The target is a lactoylglutathione lyase family protein. The site considered here is a surface of β-strands, rich in hydrophobic side chains and bordered by loops, and the binder is a 67-residue miniprotein with three helices.

Target sequence: MAKNQVVHYEIPAEQPETLSKFYSDLFGWTFQKIPVPGLEFWLCNAAEANSPGINAAVIQRQNPQQPSMNYVGVESIDAIIEKATATGATVALPKMPVPGGRAIAVVIDPQGNLFGLMEEPTQ

Starting binder sequence: MTKEELLKEAIKVFEEFKEEAKKAKTVEDFLGPDPSDPDPPKKKPLFGKPKTLLLKLMFILVEYGNQ

Predicted complex (target, then binder):
């Protein structure tokens, strides 16, 4: 059930394994490496007792200016985007379906910060 | 989608990303407009195609890892 809370954290890294170990040593988060050849992707499972309470993903930075991002879980991306754009936000990525019956969008707040939206399937 | 199907899709999307990243000539081509710019373009910014594919890839991998 979406509660307008942060539900996913994207962490770009120059050295993803090293950074995932930094967080694991610091906070005890457990990362699993996803086996895509040529790509470093490390996922921290939100279900673990020592997690940030949300999934975190460490991925190789593809460009030096690639920022980290948080994703807020919402009931309706369309409704949030309508409100956000009426009050000064700009859409960076329109609603896009993703696996698991979910969708995402990315928005720029009125002061230039990126944030993501995640819509879960209705149960 | 099964784990195997998700992994195949991730590999496909990653190959698409690499092809599109080769075409990107500027940071703006890759990421879209710089959100920290105090006077950004007035049109609605969209992420560049490489960034869009990278986000698609990420959430395929999140689903893979949740299975």
């Amino acid at each position: 059930m979406a509660k307008n809370q942060v539900v996913h954290y994207e962490i770009p890294a120059e050295q993803p394994e090293t950074l995932s170990k930094f967080y694991s040593d610091l906070f005890g988060w457990t990362f699993q490496k996803i086996p895509v050849p040529g790509l470093e992707f490390w996922l921290c499972n939100a279900a673990e007792a020592n997690s940030p309470g949300i999934n975190a993903a460490v991925i190789q930075r593809q460009n030096p200016q690639q920022p980290s991002m948080n994703y807020v879980g919402v009931e309706s991306i369309d409704a949030i985007i309508e409100k956000a754009t009426a009050t000064g936000a700009t859409v960076a990525l329109p609603k896009m379906p993703v696996p698991g019956g979910r969708a995402i969008a990315v928005v720029i707040d009125p002061q230039g910060n990126l944030f993501g939206l995640m819509e879960e399937p209705t149960q | 989608m099964t784990k195997e199907e998700l992994l195949k899709e991730a590999i496909k999307v990653f190959e698409e990303f690499k092809e599109e990243a080769k075409k990107a000539k500027t940071v703006e081509d890759f990421l879209g407009p710089d959100p920290s710019d105090p006077d950004p373009p007035k049109k609605k910014p969209l992420f560049g195609k490489p960034k869009t594919l990278l986000l698609k890839l990420m959430f395929i991998l999140v689903e893979y890892g949740n299975q």

All structures and binding outcomes described here are computational predictions, and none comes from an assay.

At the start, binder helix 3 lies across the strands, reaching target F41, Y71 and I104. Helix 1 meets the target loop from V36 to L39, helix 2 meets the loop around target Q62, and a long binder loop runs beside target A92. Each design is compared with its parent, the best design so far, and its mutations are carried forward only if it improves on that parent.

The first design combines M58Y and E63N in helix 3. Binder M58 rests against target E10 and F41, while E63 touches target P99 and G100 and forms a salt bridge with R102. The design is predicted to bind more weakly. It cannot be placed reliably on the target, so the cost of a bulkier ring cannot be separated from that of a lost charge.

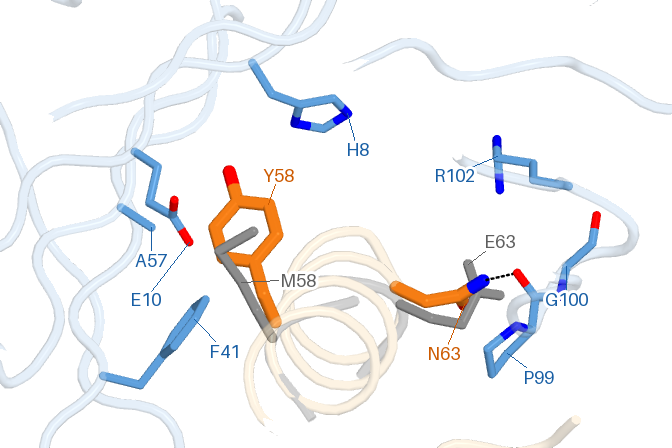
M58Y and E63N near target E10, F41 and R102, with old side chains gray, new ones orange and target residues blue. These views use one predicted model apiece and draw its polar contacts as dashes; the discussion ignores those that don't recur across predictions.

Next come L31F in helix 2 and L46P in the long loop, replacing leucines that touch target Q65 and P94, respectively. Predicted affinity falls. The bound arrangement is again uncertain, and either the larger ring or the constrained proline backbone could be responsible.

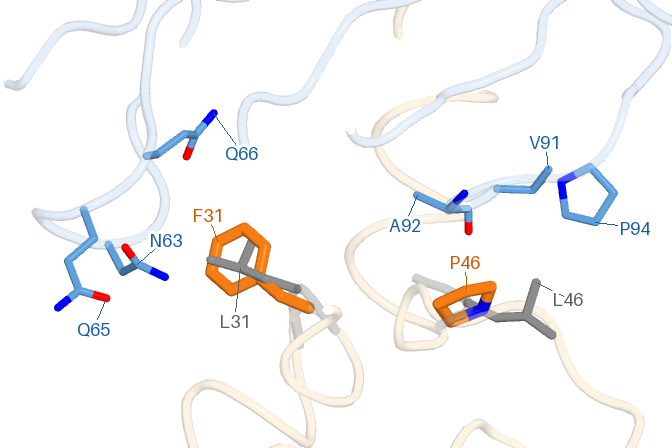
L31F and L46P with target Q65, A92 and P94.

K51F replaces a helix 3 lysine that only grazes target E10 and Q66. This mutation is predicted to boost binding, and the design becomes the parent. The phenylalanine lies against target Q66 and P67, and binder N66 gains a hydrogen bond to target N45. A flat, nonpolar ring probably covers the proline-containing loop better than a flexible, charged chain does.

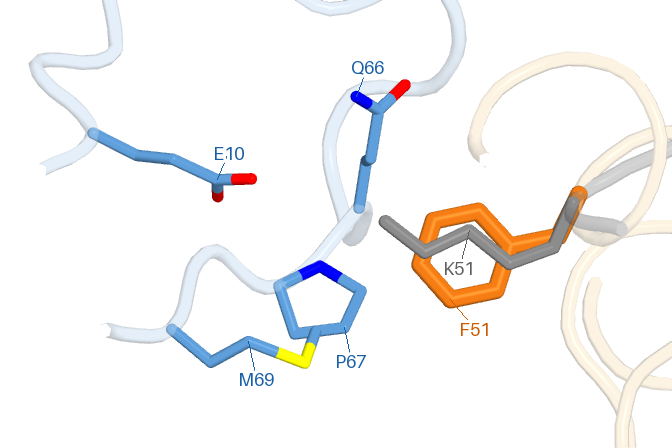
K51F beside target E10, Q66, P67 and M69.

F47L shrinks a loop residue that contacts target A92, L93, V106 and L114, while L55I reshapes a helix 3 residue lying loosely near target Y71, L93, M96, I104 and V106. Predicted affinity rises, and both mutations are kept. Binder L47 gives up target L114 but takes over from binder L46 a backbone hydrogen bond to target A92. The new I55 settles against target L93 and I104, and binder F51 now reaches target M69. The pair may fit the hydrophobic strands more closely, though neither can be credited alone.

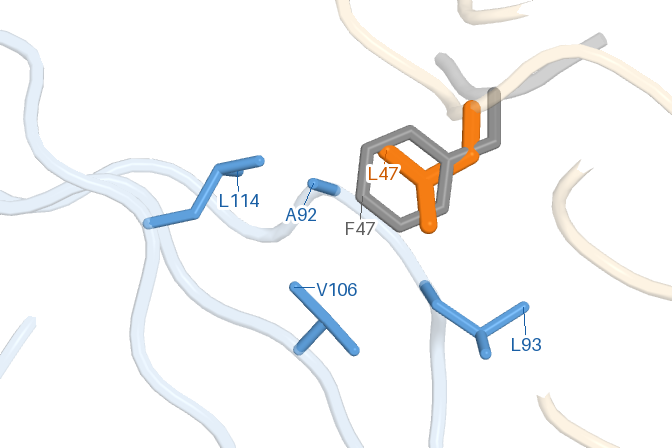
F47L among target A92, L93, V106 and L114.

L46I moves the branch point of a loop side chain that touches target A92 and P94. Predicted affinity is essentially unchanged, so the parent stays. The isoleucine makes a backbone hydrogen bond with target A92 and touches I108, while binder P45 shifts from target T90 to P94. These exchanges appear to balance out.

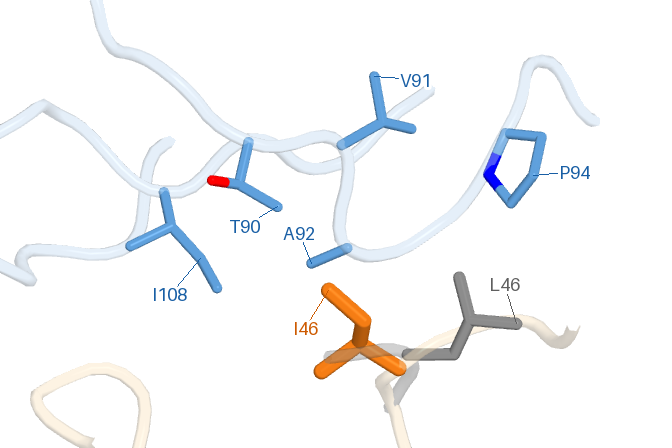
L46I with target T90, A92, P94 and I108.

The same L46I is now paired with P40L, which replaces a loop proline that has no lasting contact with the target. The combination is predicted to bind more tightly and becomes the parent. Binder L40 reaches target T90, I46 hydrogen bonds to the backbone of target A92, and binder K44 gains target V91 and P94. Because L46I alone is neutral, P40L seems to make the difference, at least alongside I46. It may both add nonpolar contact and free the loop to follow the strand.

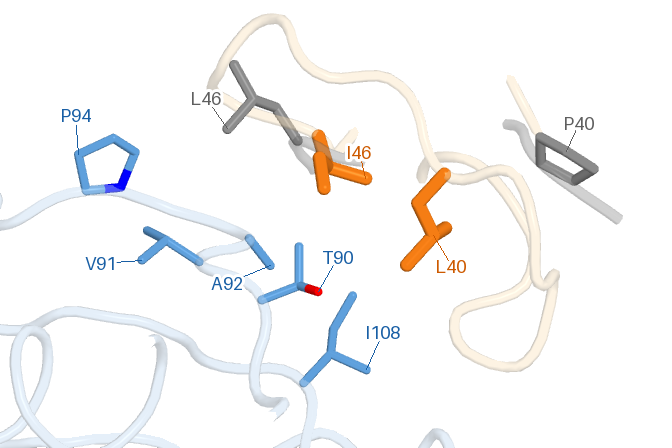
P40L and L46I near target T90, V91, A92 and P94.

I55T puts threonine where the helix 3 isoleucine meets target L93 and I104. The mutation is predicted to diminish binding. Threonine only brushes those residues and target Y71. It is β-branched like isoleucine but smaller and polar, so it probably underfills this hydrophobic patch.

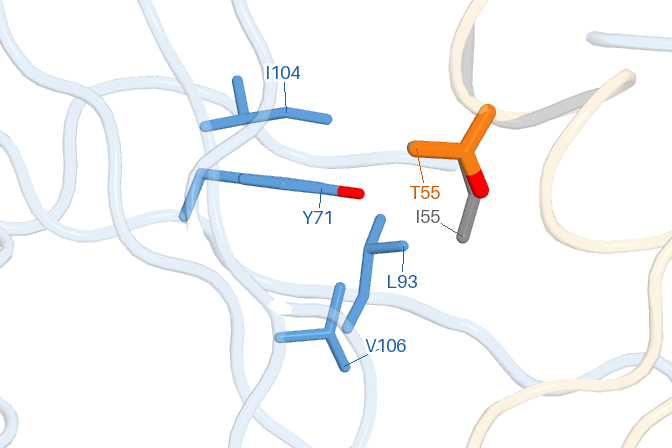
I55T among target Y71, L93, I104 and V106.

In the next design, L31H changes a helix 2 leucine that now spans target N63, Q65, Q66 and P67, and L57F changes a helix 3 leucine resting on target L39. Predicted affinity falls sharply. The histidine hydrogen bonds to target N63 but leaves P67, the phenylalanine adds target V36, and binder F30 loses target N63. Disturbed packing of helix 2 is a plausible cause, although the mutations are not tested separately. A new hydrogen bond need not bring a net gain, since polar groups must shed water to form it.

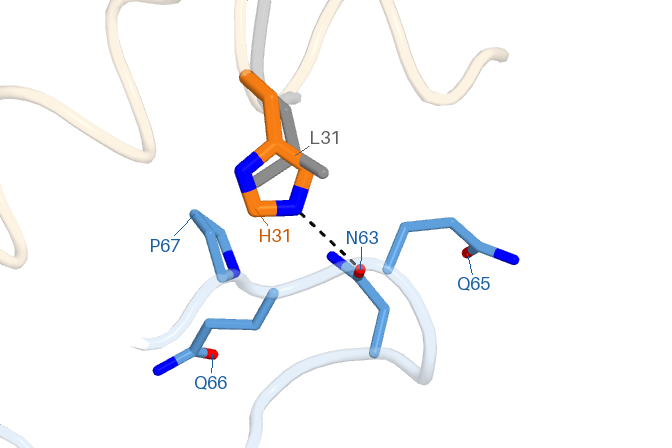
L31H beside target N63, Q65, Q66 and P67.

I46P alters the loop residue that both touches target A92 and hydrogen bonds to its backbone. The change is predicted to destabilize the complex. Proline still touches A92, but the hydrogen bond disappears, and binder K44 loses target V91 and P94. Proline has no backbone NH to donate, which likely loosens the pairing of loop and strand.

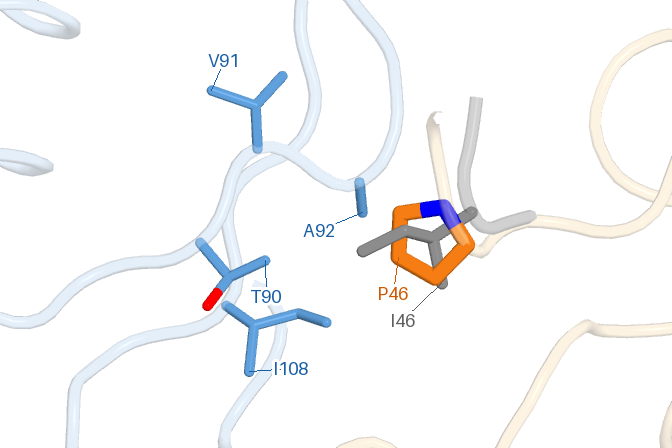
I46P with target T90, V91, A92 and I108.

F14Y adds a hydroxyl to the helix 1 ring that lies on target G38 and L39. Predicted affinity stays about level, and the mutation is not kept. Tyrosine preserves that packing and hydrogen bonds to the backbone of target G38, perhaps just repaying the cost of taking its hydroxyl out of water.

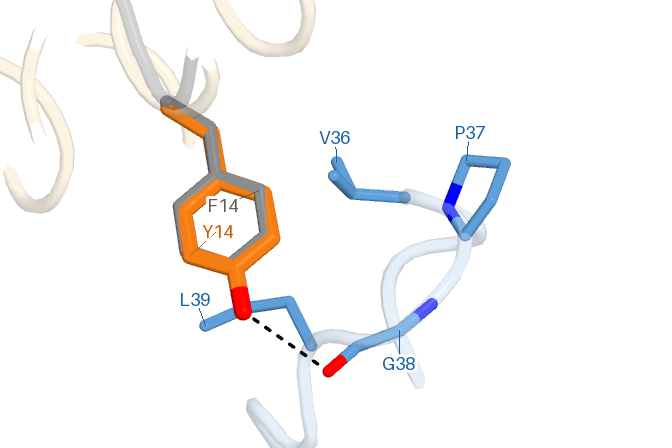
F14Y beside target V36, P37, G38 and L39.

I46P returns together with F51Q. In the parent, I46 pairs with target A92, and F51 covers target Q66, P67 and M69. This design is predicted to bind much more weakly. Both new residues make only glancing contact with those partners. The loss exceeds that of I46P alone, suggesting that polar glutamine cannot replace the packing of the ring.

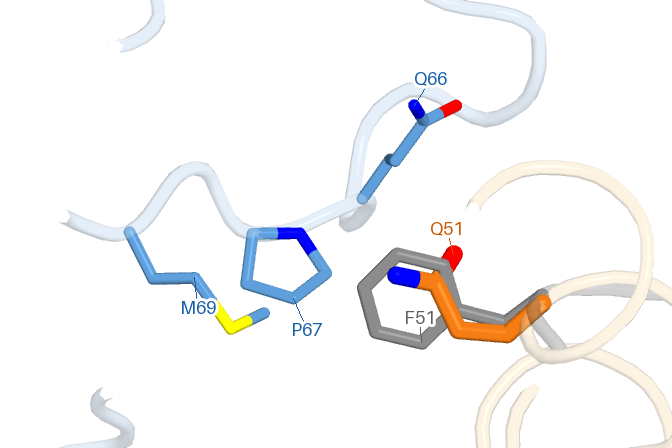
F51Q with target Q66, P67 and M69.

F59Y and E63W both lie in helix 3. Binder F59 sits among target H8, Y71, V98, I104 and M118, and E63 touches target P99 and G100 while pairing with the charge of R102. Predicted affinity is about the same, and the parent is retained. The tyrosine trades target H8 and Y71 for R102, A103 and a hydrogen bond to the E119 backbone, while the tryptophan leans on target R102. The salt bridge thus seems replaceable here, although one mutation could be offsetting the other.

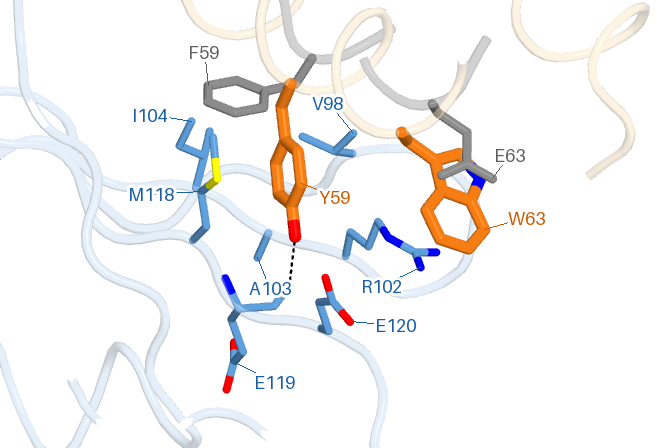
F59Y and E63W near target V98, R102, I104, M118 and E119.

E63D shortens that same glutamate, and N66M replaces the helix 3 asparagine that hydrogen bonds to target N45. Predicted affinity is far lower. Aspartate keeps the salt bridge to target R102 but loses P99 and G100, and methionine sits loosely by target N45 without the hydrogen bond. Either loss may matter, and the salt bridge is evidently not enough to compensate.

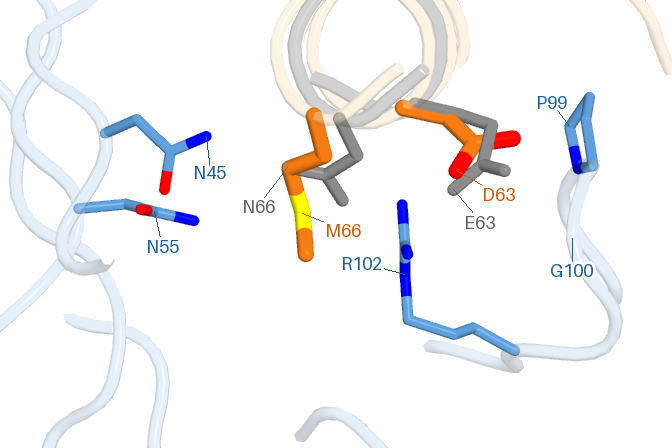
E63D and N66M with target N45, P99, G100 and R102.

L57R and M58R place arginines in helix 3, where L57 touches target L39 and M58 contacts target H8, E10, F41 and Y71. Together they are predicted to diminish binding. Binder R57 hydrogen bonds to the backbone of target P37 and L39. Binder R58 forms a salt bridge with target E10 and touches F41 and I59, but leaves target H8 and Y71. Partly burying these charges probably costs more than the polar bonds return, though each mutation's share is unknown.

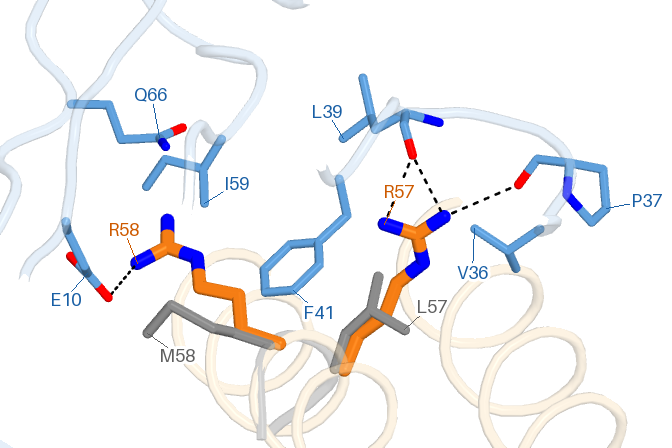
L57R and M58R near target E10, P37, L39, F41 and I59.

F30W enlarges the helix 2 ring that rests on target Q62 and N63. This single mutation is predicted to destabilize the complex greatly. Tryptophan keeps only N63, and neighboring binder L31 loses target N63 and Q66. The larger ring seems to keep helix 2 from seating closely against the loop.

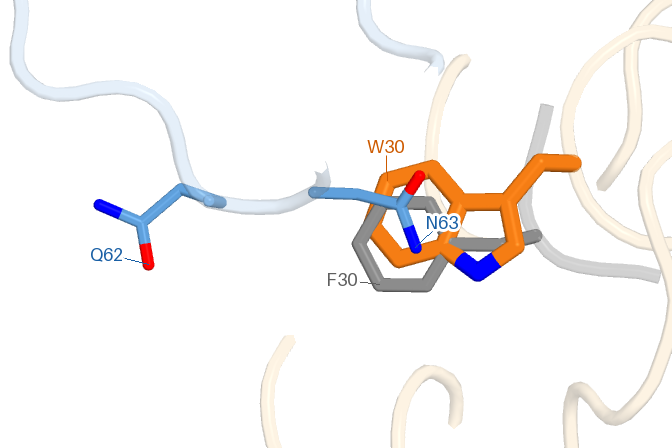
F30W beside target Q62 and N63.

F30Q removes the same ring from target Q62 and N63, and K56I replaces a helix 3 lysine lying against target M96. Predicted affinity falls steeply. The glutamine scarcely reaches target N63, whereas the isoleucine maintains contact with target M96. Loss of the ring is the likelier cause, but a contribution from K56I cannot be excluded.

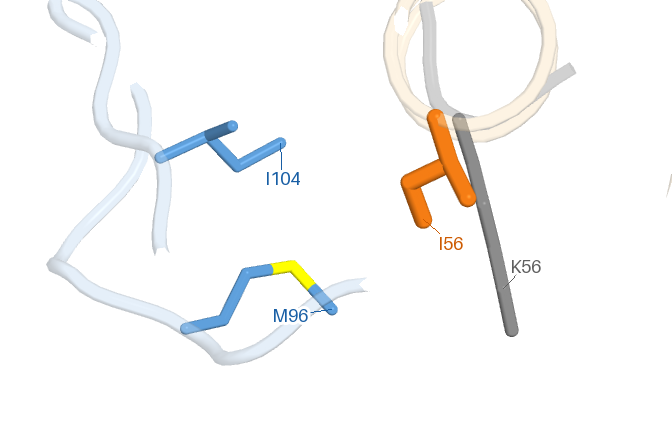
K56I with target M96 and I104.

F30D and F51M replace both the ring on target Q62 and N63 and the ring on target Q66, P67 and M69. The design is predicted to bind far more weakly. Aspartate hydrogen bonds to target N63 but leaves Q62, and methionine keeps target Q66 and P67 but loses M69. Reduced coverage of this loop probably explains the result, with either or both mutations contributing.

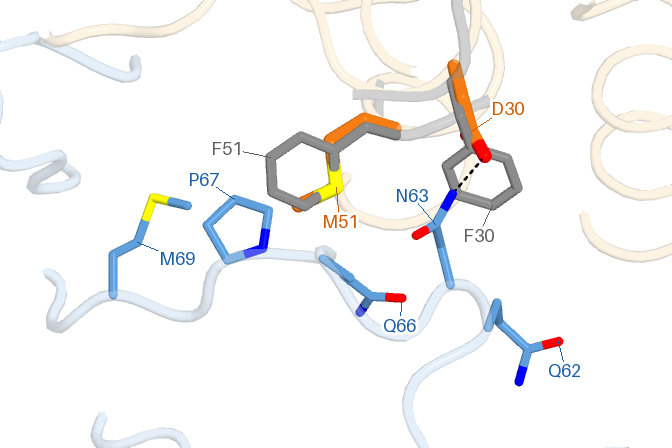
F30D and F51M near target Q62, N63, Q66, P67 and M69.

The best design overall carries P40L, L46I, F47L, K51F and L55I. It is predicted to bind much more tightly than the starting binder, and its interface is modelled with confidence.

Final binder sequence: MTKEELLKEAIKVFEEFKEEAKKAKTVEDFLGPDPSDPDLPKKKPILGKPFTLLIKLMFILVEYGNQ

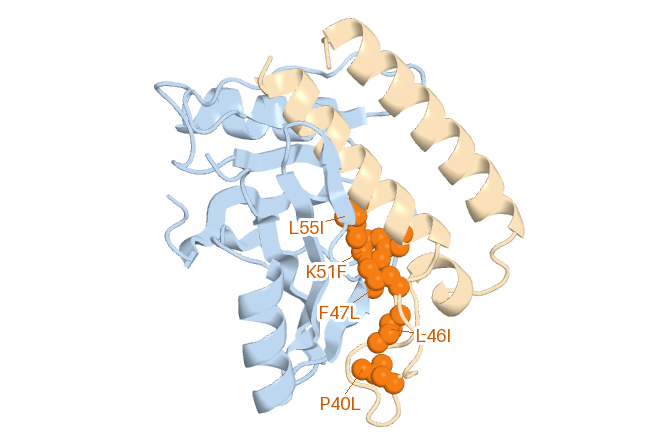
The final complex, with the target pale blue, the binder pale orange and side chains that differ from the start as orange spheres.

For this target, the predictions favor a largely hydrophobic face on helix 3. Binder position 51 is best served by phenylalanine against target Q66, P67 and M69, and position 55 by a nonpolar side chain large enough to meet target L93 and I104. Binder L57, M58 and F59 continue this face, with E63 and N66 making polar contacts at its end, although these five are changed only in paired mutations. On helix 2, the predictions favor F30 and L31 against the target loop from Q62 to P67, despite that loop's many polar side chains. In the binder's long loop, they favor aliphatic residues at 40, 46 and 47 and a backbone able to hydrogen bond with target A92.

The predictions disfavor proline at binder position 46, threonine at 55, tryptophan at 30, and arginines together at 57 and 58. Designs with polar replacements at 30, 31 or 51 also have much lower predicted affinity. Across these designs, a new hydrogen bond or salt bridge is a poorer guide to predicted binding than close, well-sized nonpolar packing.